Q: What is the target, and where is its binding site?

A: It is a DUF1934 domain-containing protein from Lapidilactobacillus. The site spans several beta strands and their neighbouring loops, mixing hydrophobic and polar side chains. All structures and binding effects described here come from computation rather than measurement.

Q: The target sequence is: MVPHTAIQVQLTTKIDQGGVIETHQFTETGELTQKGTTLYLRYQEHQGEQPAVPVTFKLQTDQLLLTRGTTELRSQLLFQEQQTTTGQYQTVYGNLALTTQTTKFQVELDLPHLTGQIAVDYQLFSGDNLLGKYELRLIFNK

The starting antibody Fv, numbered sequentially along each chain, is: VH: EVQLQQSGAELVKPGASVKISCKASGYTVTAYRANWVKQSRGKSLEWIGYINLYIGNTNYNQRFKGKATLTVDKSSSTAYIQLNSLTSEDSAVYYCARDPSYEIPFFAYWGQGTSVTVSS VL: DIVMTQTTSSLSASLGDRVTISCRASQDINNRLNWYQQKPDGTVKLLLYYNTNLASGVPSRFSGSGSGTDYSLTISNLEPEDIATYYCQQLSYLPYTFGGGTKLEIK

In silico complex, binder last:
């Protein structure tokens, strides 16, 4: 079908940590791969002069797995609508087991035109400790 | 390994200003915030504020507004603190501490500290 | 501001001992609490993050416990390198605040 296709990715993440709000935005070239009902969106995320960070969105019918980083600094977050899931945040000085609470999960795809939108709102916890509230918005197109 | 290098010790007179630098040296640094911390002799640590190294926004402890100014050189990922109108109460060791991710604050990496001595 | 209180400012113990350092917050901080070790030369190192998570390279004889407003750092089998001052810090509410420190000396 369209097993390996170049796309443009725009990712905006609004972060609320204790009432302090930051917005991070990335515009990158990536690739889209479809395997059955699973869609893979991959790109290298650039942050100024720092090394690029590999990012993978694995989208399935009712869930999204976000993997960011390499073995030395890596996070894995699973999003399922109205669900609490487990994830990991690995750093060079330690690992933090995460609980992800997804409060919004909306996906709109037009794969014949190579466009789509993903909106995920979630909260991250370590144990009972709220780390932050996040609004993730991804747009891709050819 | 990740190492934060701060500029050297300062001996200054009252009323002067100083500017302290903090630069990451290391290939694994994805540091998004630089925090600054003050420690007066024989006393605890006080958070001054942070600067986001990427977008340049700042957040100050109210006690240090007007005393401290945080800036960044994004091209070198160097964070700075400028201390103005110095008095003897500003004599302290100043630390930078950086977060490895914008998602989770850790104060994970600390600089060696910069001693500022204000004497007449 | 959240007040972090370490009521014991100084502590003496023998090598091999088990010591506990307390930290109390003026309100619930939801386990967003770090522990730091400051060596006599001024070097600061993260020991534990978010209460119970051991930082990489930190010996397993260090552990954290507590919840809500009351937290503790436990050091078992004290070693000579554990001579330091220990600080707690809350990360729930700005401004981030530190405890007053607990200086550990070995007899």
């Amino acid at each position: 079908m369209v097993p390996h296709t170049a796309i443009q990715v725009q990712l905006t993440t609004k972060i609320d940590q204790g009432g302090v709000i930051e917005t991070h935005q990335f515009t990158e070239t990536g690739e889209l791969t479809q395997k059955g009902t699973t869609l893979y969106l991959r790109y290298q995320e650039h942050q100024g002069e720092q090394p690029a960070v590999p990012v993978t969105f694995k989208l399935q019918t009712d869930q999204l797995l976000l993997t960011r980083g390499t073995t030395e600094l890596r996070s894995q977050l699973l999003f399922q609508e109205q669900q609490t899931t487990t994830g990991q945040y690995q750093t060079v000085y330690g690992n933090l087991a995460l609980t992800t609470q997804t409060t919004k999960f909306q996906v709109e795809l037009d794969l014949p035109h190579l466009t789509g939108q993903i909106a995920v709102d979630y909260q991250l916890f370590s144990g009972d400790n709220l780390l932050g509230k996040y609004e993730l918005r991804l747009i891709f197109n050819k | 390994e990740v190492q934060l290098q701060q500029s050297g010790a300062e001996l200054v007179k009252p009323g002067a200003s100083v500017k302290i630098s903090c630069k990451a040296s290391g290939y694994t640094v994805t540091a998004y915030r630089a925090n600054w911390v003050k420690q007066s002799r024989g006393k605890s640590l006080e958070w001054i504020g942070y600067i986001n190294l990427y977008i340049g926004n700042t957040n100050y402890n109210q006690r240090f507004k007007g005393k401290a100014t945080l800036t960044v050189d994004k091209s070198s990922s160097t964070a700075y603190i400028q201390l103005n109108s110095l008095t003897s109460e500003d004599s302290a060791v100043y630390y930078c501490a950086r977060d490895p991710s914008y998602e989770i604050p850790f104060f994970a990496y600390w600089g060696q500290g910069t001693s500022v001595t204000v004497s007449s | 501001d959240i007040v972090m209180t370490q009521t014991t400012s100084s502590l003496s113990a023998s090598l091999g001992d088990r010591v506990t350092i307390s930290c109390r917050a003026s309100q619930d901080i939801n386990n967003r609490l770090n522990w730091y070790q400051q060596k006599p030369d001024g070097t600061v190192k993260l020991l534990l993050y978010y209460n119970t998570n051991l930082a990489s390279g930190v010996p397993s004889r260090f552990s954290g416990s507590g919840s809500g407003t009351d937290y503790s750092l436990t050091i078992s089998n004290l070693e000579p390198e554990d001579i330091a001052t220990y600080y707690c810090q809350q990360l729930s509410y700005l401004p981030y605040t530190f405890g007053g420190g607990t200086k550990l000396e070995i007899k």

Were it to carry heavy-chain N57F, how would it fare?

A: Likely better than the start. In CDR-H2, asparagine only grazes target E22, whereas phenylalanine lies against both V20 and E22. The ring probably helps by covering nonpolar surface on this strand. This variant becomes the template, the best design so far, on which further substitutions are made.

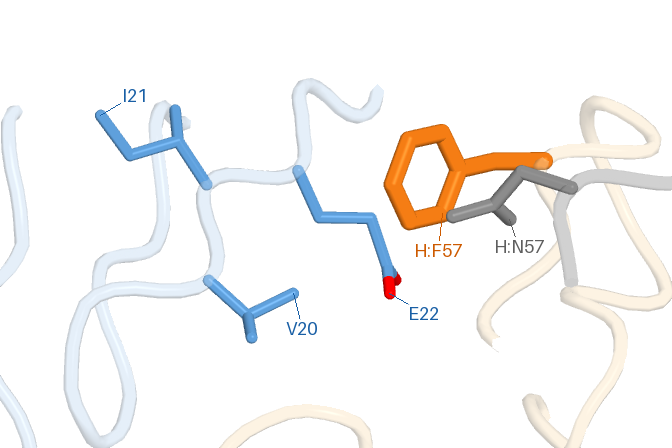
Heavy-chain N57F beside target V20, I21 and E22, with the old side chain gray, the new one orange and target residues blue. In every panel, a dashed line is a polar contact in that particular model; the description keeps to bonds found in a majority of the models.

Q: Is binding preserved in the heavy-chain V29L variant?

A: Yes, it is predicted to be essentially preserved. This CDR-H1 residue trades faint contact with target Q50 and P51 for packing against L73, while light-chain Y50 loses target L131. The changes may offset each other, and the template stays.

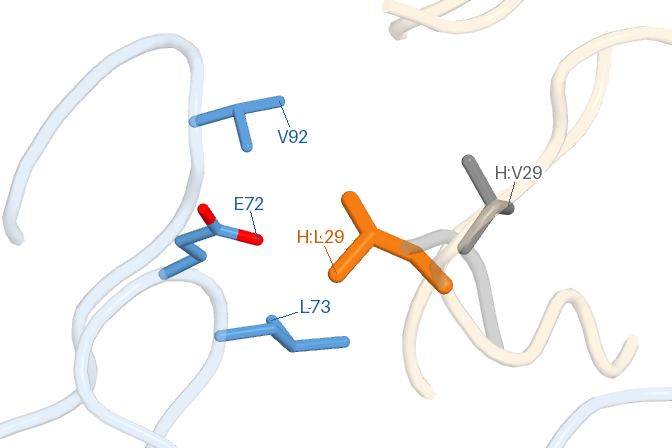
Heavy-chain V29L with target E72, L73 and V92.

Q: Does light-chain L94F improve or worsen binding?

A: It improves predicted binding greatly. Both side chains rest on target V20 from CDR-L3, and heavy-chain Y54 loses a hydrogen bond to the backbone of target Q25, so the contacts alone do not explain the gain. A broad ring may simply cover the valine better. L94F joins the template.

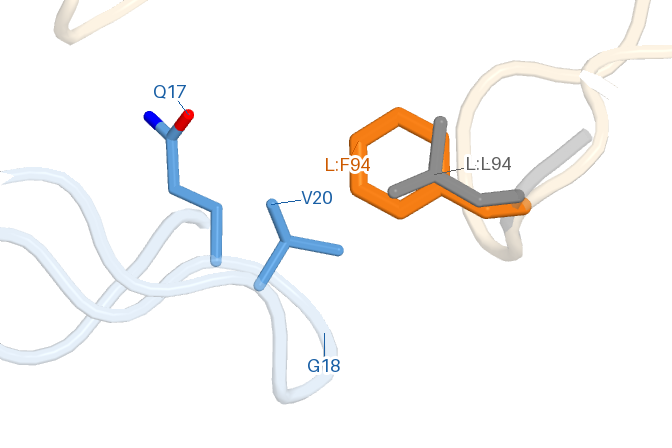
Light-chain L94F with target Q17, G18 and V20.

Q: Does heavy-chain R33L/Y54S push affinity up or down?

A: Down sharply, by the predictions. In CDR-H1, R33 hydrogen-bonds to target Q17 and forms a salt bridge with E22; leucine finds no lasting partner. In CDR-H2, Y54 lies against target F26 and Q47; serine hydrogen-bonds to Q47 but gives up F26. Heavy-chain Y50 and N52 also lose their hydrogen bonds to target E22. Stripping that carboxylate of partners is probably costly, though the missing ring may matter too. Neither substitution is kept.

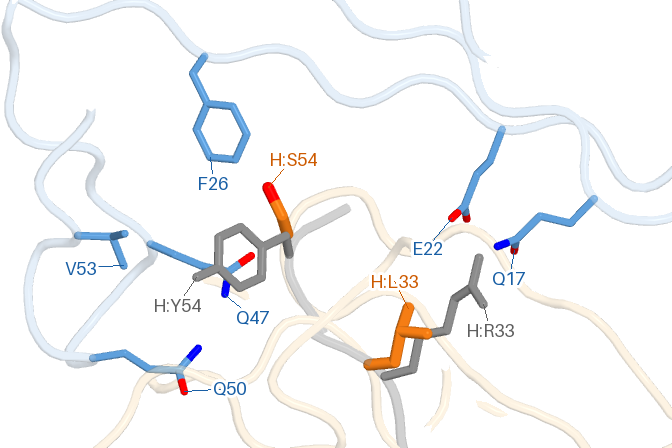
Heavy-chain R33L/Y54S with target Q17, E22, F26 and Q47.

Q: After heavy-chain T30I, does the binder attach better?

A: No, it is expected to attach about as before. In CDR-H1, threonine touches target V53 and hydrogen-bonds to the backbone of P51. Isoleucine keeps V53 and adds target L73, but lacks the hydroxyl for that bond. It looks like an even trade, and the template retains threonine.

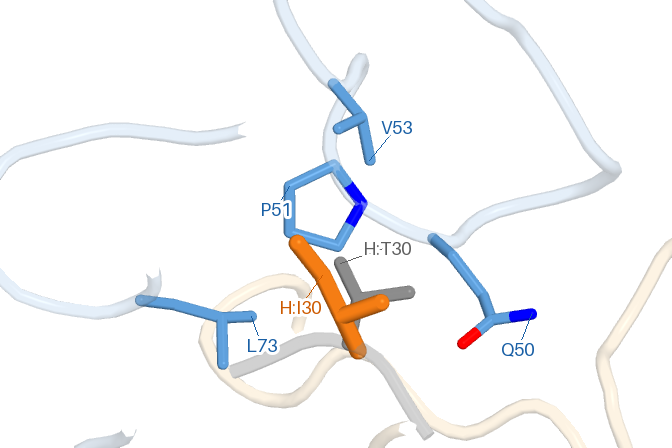
Heavy-chain T30I with target Q50, P51, V53 and L73.

Q: How would light-chain N30S/R32L fare against the template?

A: Likely better. In CDR-L1, serine stays against target N129 without the backbone hydrogen bond that N30 makes. Leucine gives up arginine's bond to the backbone of target L130, but keeps N129 and L131 and adds S126. Elsewhere, light-chain S92 gains a hydrogen bond to target N129, and heavy-chain E103 gains bonds to target Y122 and Y134. Smaller side chains may let the loop settle more snugly, although neither substitution can be credited alone. Both enter the template.

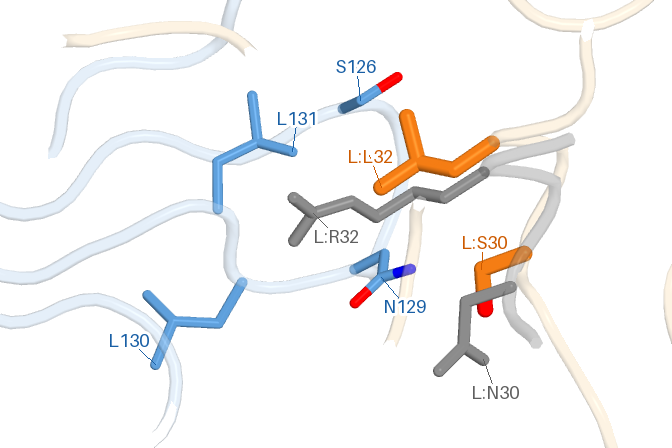
Light-chain N30S/R32L with target S126, N129, L130 and L131.

Q: Is binding preserved with heavy-chain A31N?

A: Yes, modelled binding is essentially unchanged. This CDR-H1 position hydrogen-bonds to target Q50 through its backbone, which either residue can offer. A new contact between heavy-chain Y27 and target P51 brings no clear benefit, so alanine stays.

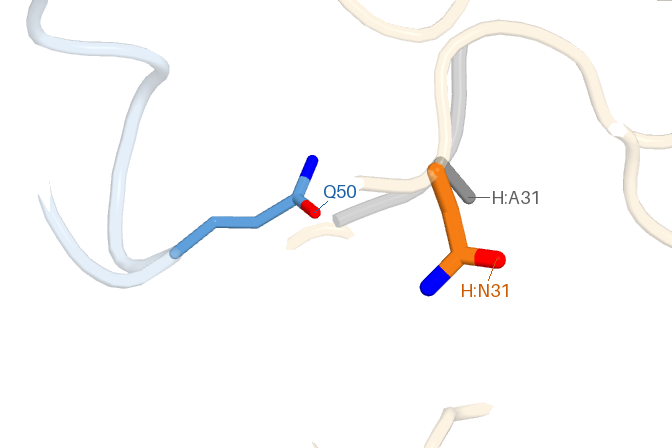
Heavy-chain A31N with target Q50.

Q: Can you tell me whether heavy-chain L53H improves or worsens binding?

A: It worsens computed binding. Either CDR-H2 residue only brushes target Q50, but with histidine, heavy-chain A31 loses its bond to Q50 and heavy-chain E103 loses contact with target L124. Leucine may support the surrounding loops in a way the polar ring cannot. The template is unchanged.

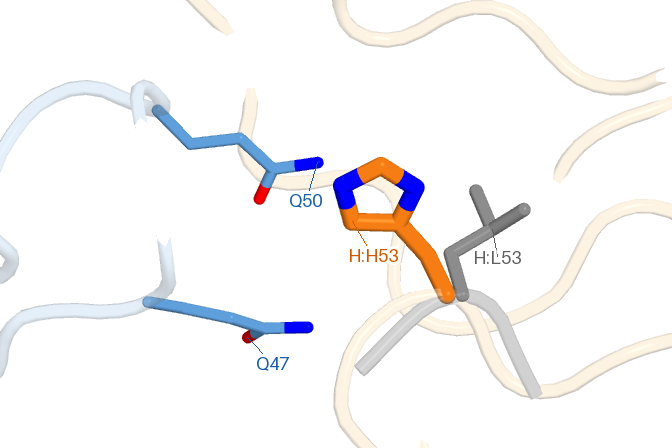
Heavy-chain L53H with target Q47 and Q50.

Q: Which way does light-chain S92E move affinity?

A: Down, according to the predictions. Both residues hydrogen-bond to target N129 from CDR-L3. However, light-chain L32 loses target S126, and heavy-chain E103 loses its bond and packing with target Y89. The longer, charged side chain may shift the fit, and new CDR-H1 contacts with target P51 and E72 apparently do not compensate. Serine stays.

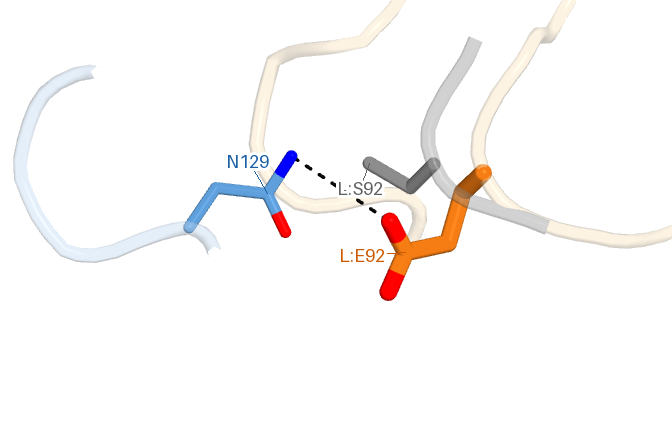
Light-chain S92E with target N129.

Q: With heavy-chain A108Y and light-chain L32Y together, does the binder attach better?

A: No, it is predicted to attach far less well. In CDR-H3, Y108 still meets target Y93 but lacks alanine's backbone hydrogen bond to it. Light-chain Y32 keeps target N129 and L131 but loses S126. Heavy-chain E103 also loses its bonds to target Y122 and Y134. Either ring, or both, may be too bulky for its place, and neither is kept.

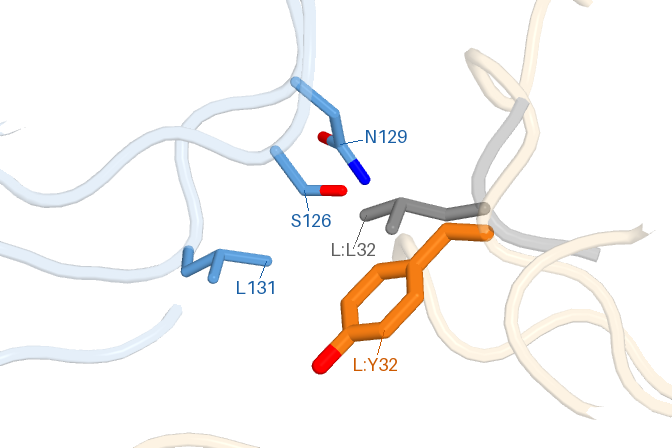
Light-chain L32Y with target S126, N129 and L131.

Q: Were the binder to carry heavy-chain V29S/P105T and light-chain S30N, how would it fare?

A: Likely worse than the template. Heavy-chain S29 meets target L73 instead of skimming Q50 and E72, while position 105 in CDR-H3 has no persistent contact either way. Light-chain N30 recovers its backbone bond to target N129, but light-chain L32 and F94 lose target S126 and Q17, respectively. Removing proline could loosen CDR-H3, though the three effects cannot be separated. The template stands.

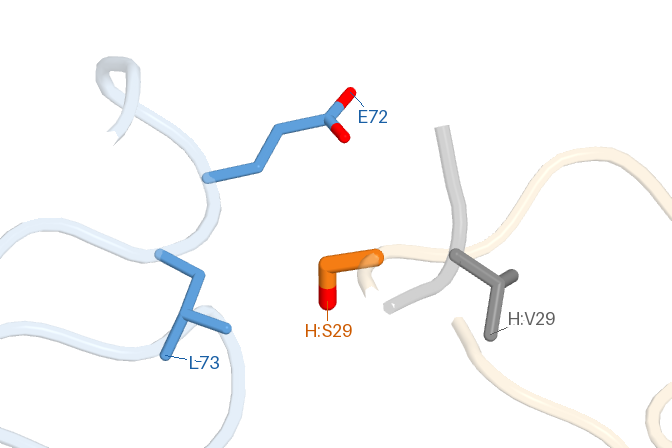
Heavy-chain V29S with target E72 and L73.

Q: Is binding preserved in the heavy-chain F57W variant?

A: No, predicted binding is greatly reduced. Phenylalanine covers target V20 and E22, whereas tryptophan retains only E22. Since asparagine also misses V20 and fares worse than phenylalanine, this position seems to reward a ring that fits against the valine more than sheer size. Phenylalanine stays.

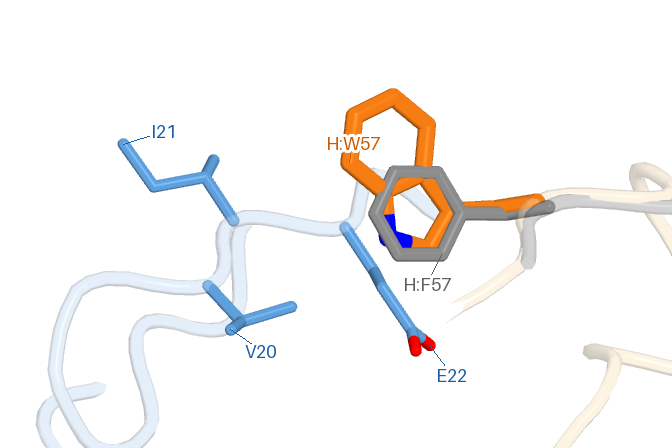
Heavy-chain F57W with target V20, I21 and E22.

Q: Does heavy-chain F106A improve binding or worsen it?

A: It worsens modelled binding markedly. The CDR-H3 phenylalanine rests on target T91, while alanine touches Y93 instead. Some contacts appear elsewhere, but heavy-chain A31 and E103 lose their backbone bonds to target Q50 and Y134. The ring probably both fills space and braces the loop, and the template keeps it.

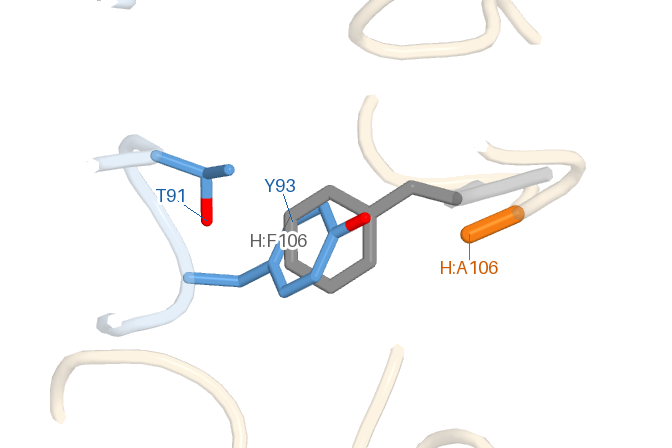
Heavy-chain F106A with target T91 and Y93.

Q: Does heavy-chain I55S/S101F/E103D push affinity up or down?

A: Up, in the predictions. In CDR-H3, S101 hardly reaches target Y89, whereas phenylalanine nestles among L73, S75, Y89 and T91. The shorter D103 keeps glutamate's contacts except the bond to target Y122. Between them, heavy-chain Y102 gains packing and a hydrogen bond with target R68, while losing its backbone bond to Q17. Position 55 in CDR-H2 remains peripheral. The new aromatic packing is a plausible cause, but no variant isolates it. All three substitutions are kept.

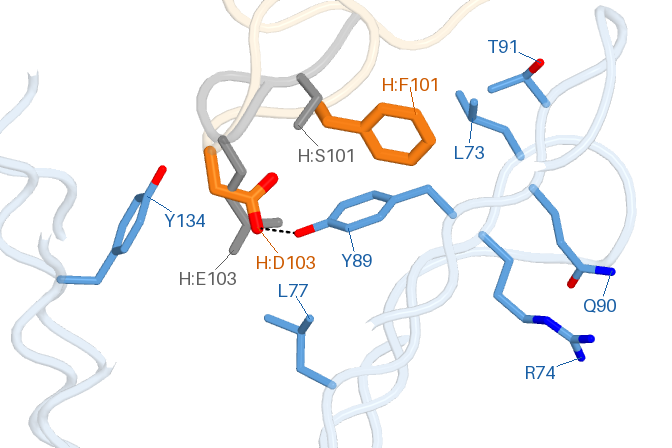
Heavy-chain S101F/E103D with target L73, Y89, T91 and Y134.

Q: Which design is best overall?

A: The one combining heavy-chain I55S/N57F/S101F/E103D with light-chain N30S/R32L/L94F, which is predicted to bind far better than the start.

Its sequence is: VH: EVQLQQSGAELVKPGASVKISCKASGYTVTAYRANWVKQSRGKSLEWIGYINLYSGFTNYNQRFKGKATLTVDKSSSTAYIQLNSLTSEDSAVYYCARDPFYDIPFFAYWGQGTSVTVSS VL: DIVMTQTTSSLSASLGDRVTISCRASQDISNLLNWYQQKPDGTVKLLLYYNTNLASGVPSRFSGSGSGTDYSLTISNLEPEDIATYYCQQLSYFPYTFGGGTKLEIK

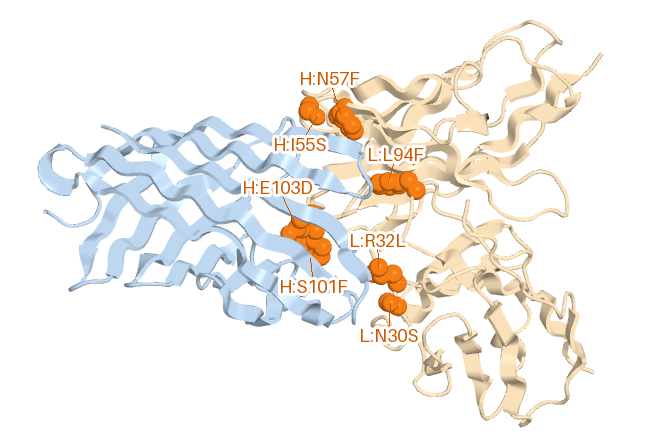
The final complex, with the target pale blue, the binder pale orange and side chains that differ from the start as orange spheres.

Q: What does this target want from a binder?

A: The predictions favor well-fitted rings on two patches: phenylalanines at heavy-chain 57 and light-chain 94 around target V20, and at heavy-chain 101 and 106 around target Y89 and T91. They also favor keeping the polar partners, with heavy-chain R33, Y50 and N52 around target E22, and an acidic heavy-chain 103 whose backbone bonds to target Q17 and Y134. Heavy-chain Y54 covers target F26, and the small heavy-chain A108 meets target Y93. Near target N129, compact, uncharged light-chain S30, L32 and S92 do best.

The predictions argue against tryptophan at heavy-chain 57, histidine at heavy-chain 53, alanine at heavy-chain 106 and glutamate at light-chain 92. They also disfavor heavy-chain R33L/Y54S and paired tyrosines at heavy-chain 108 and light-chain 32. Wherever substitutions come together, the preference applies to the combination.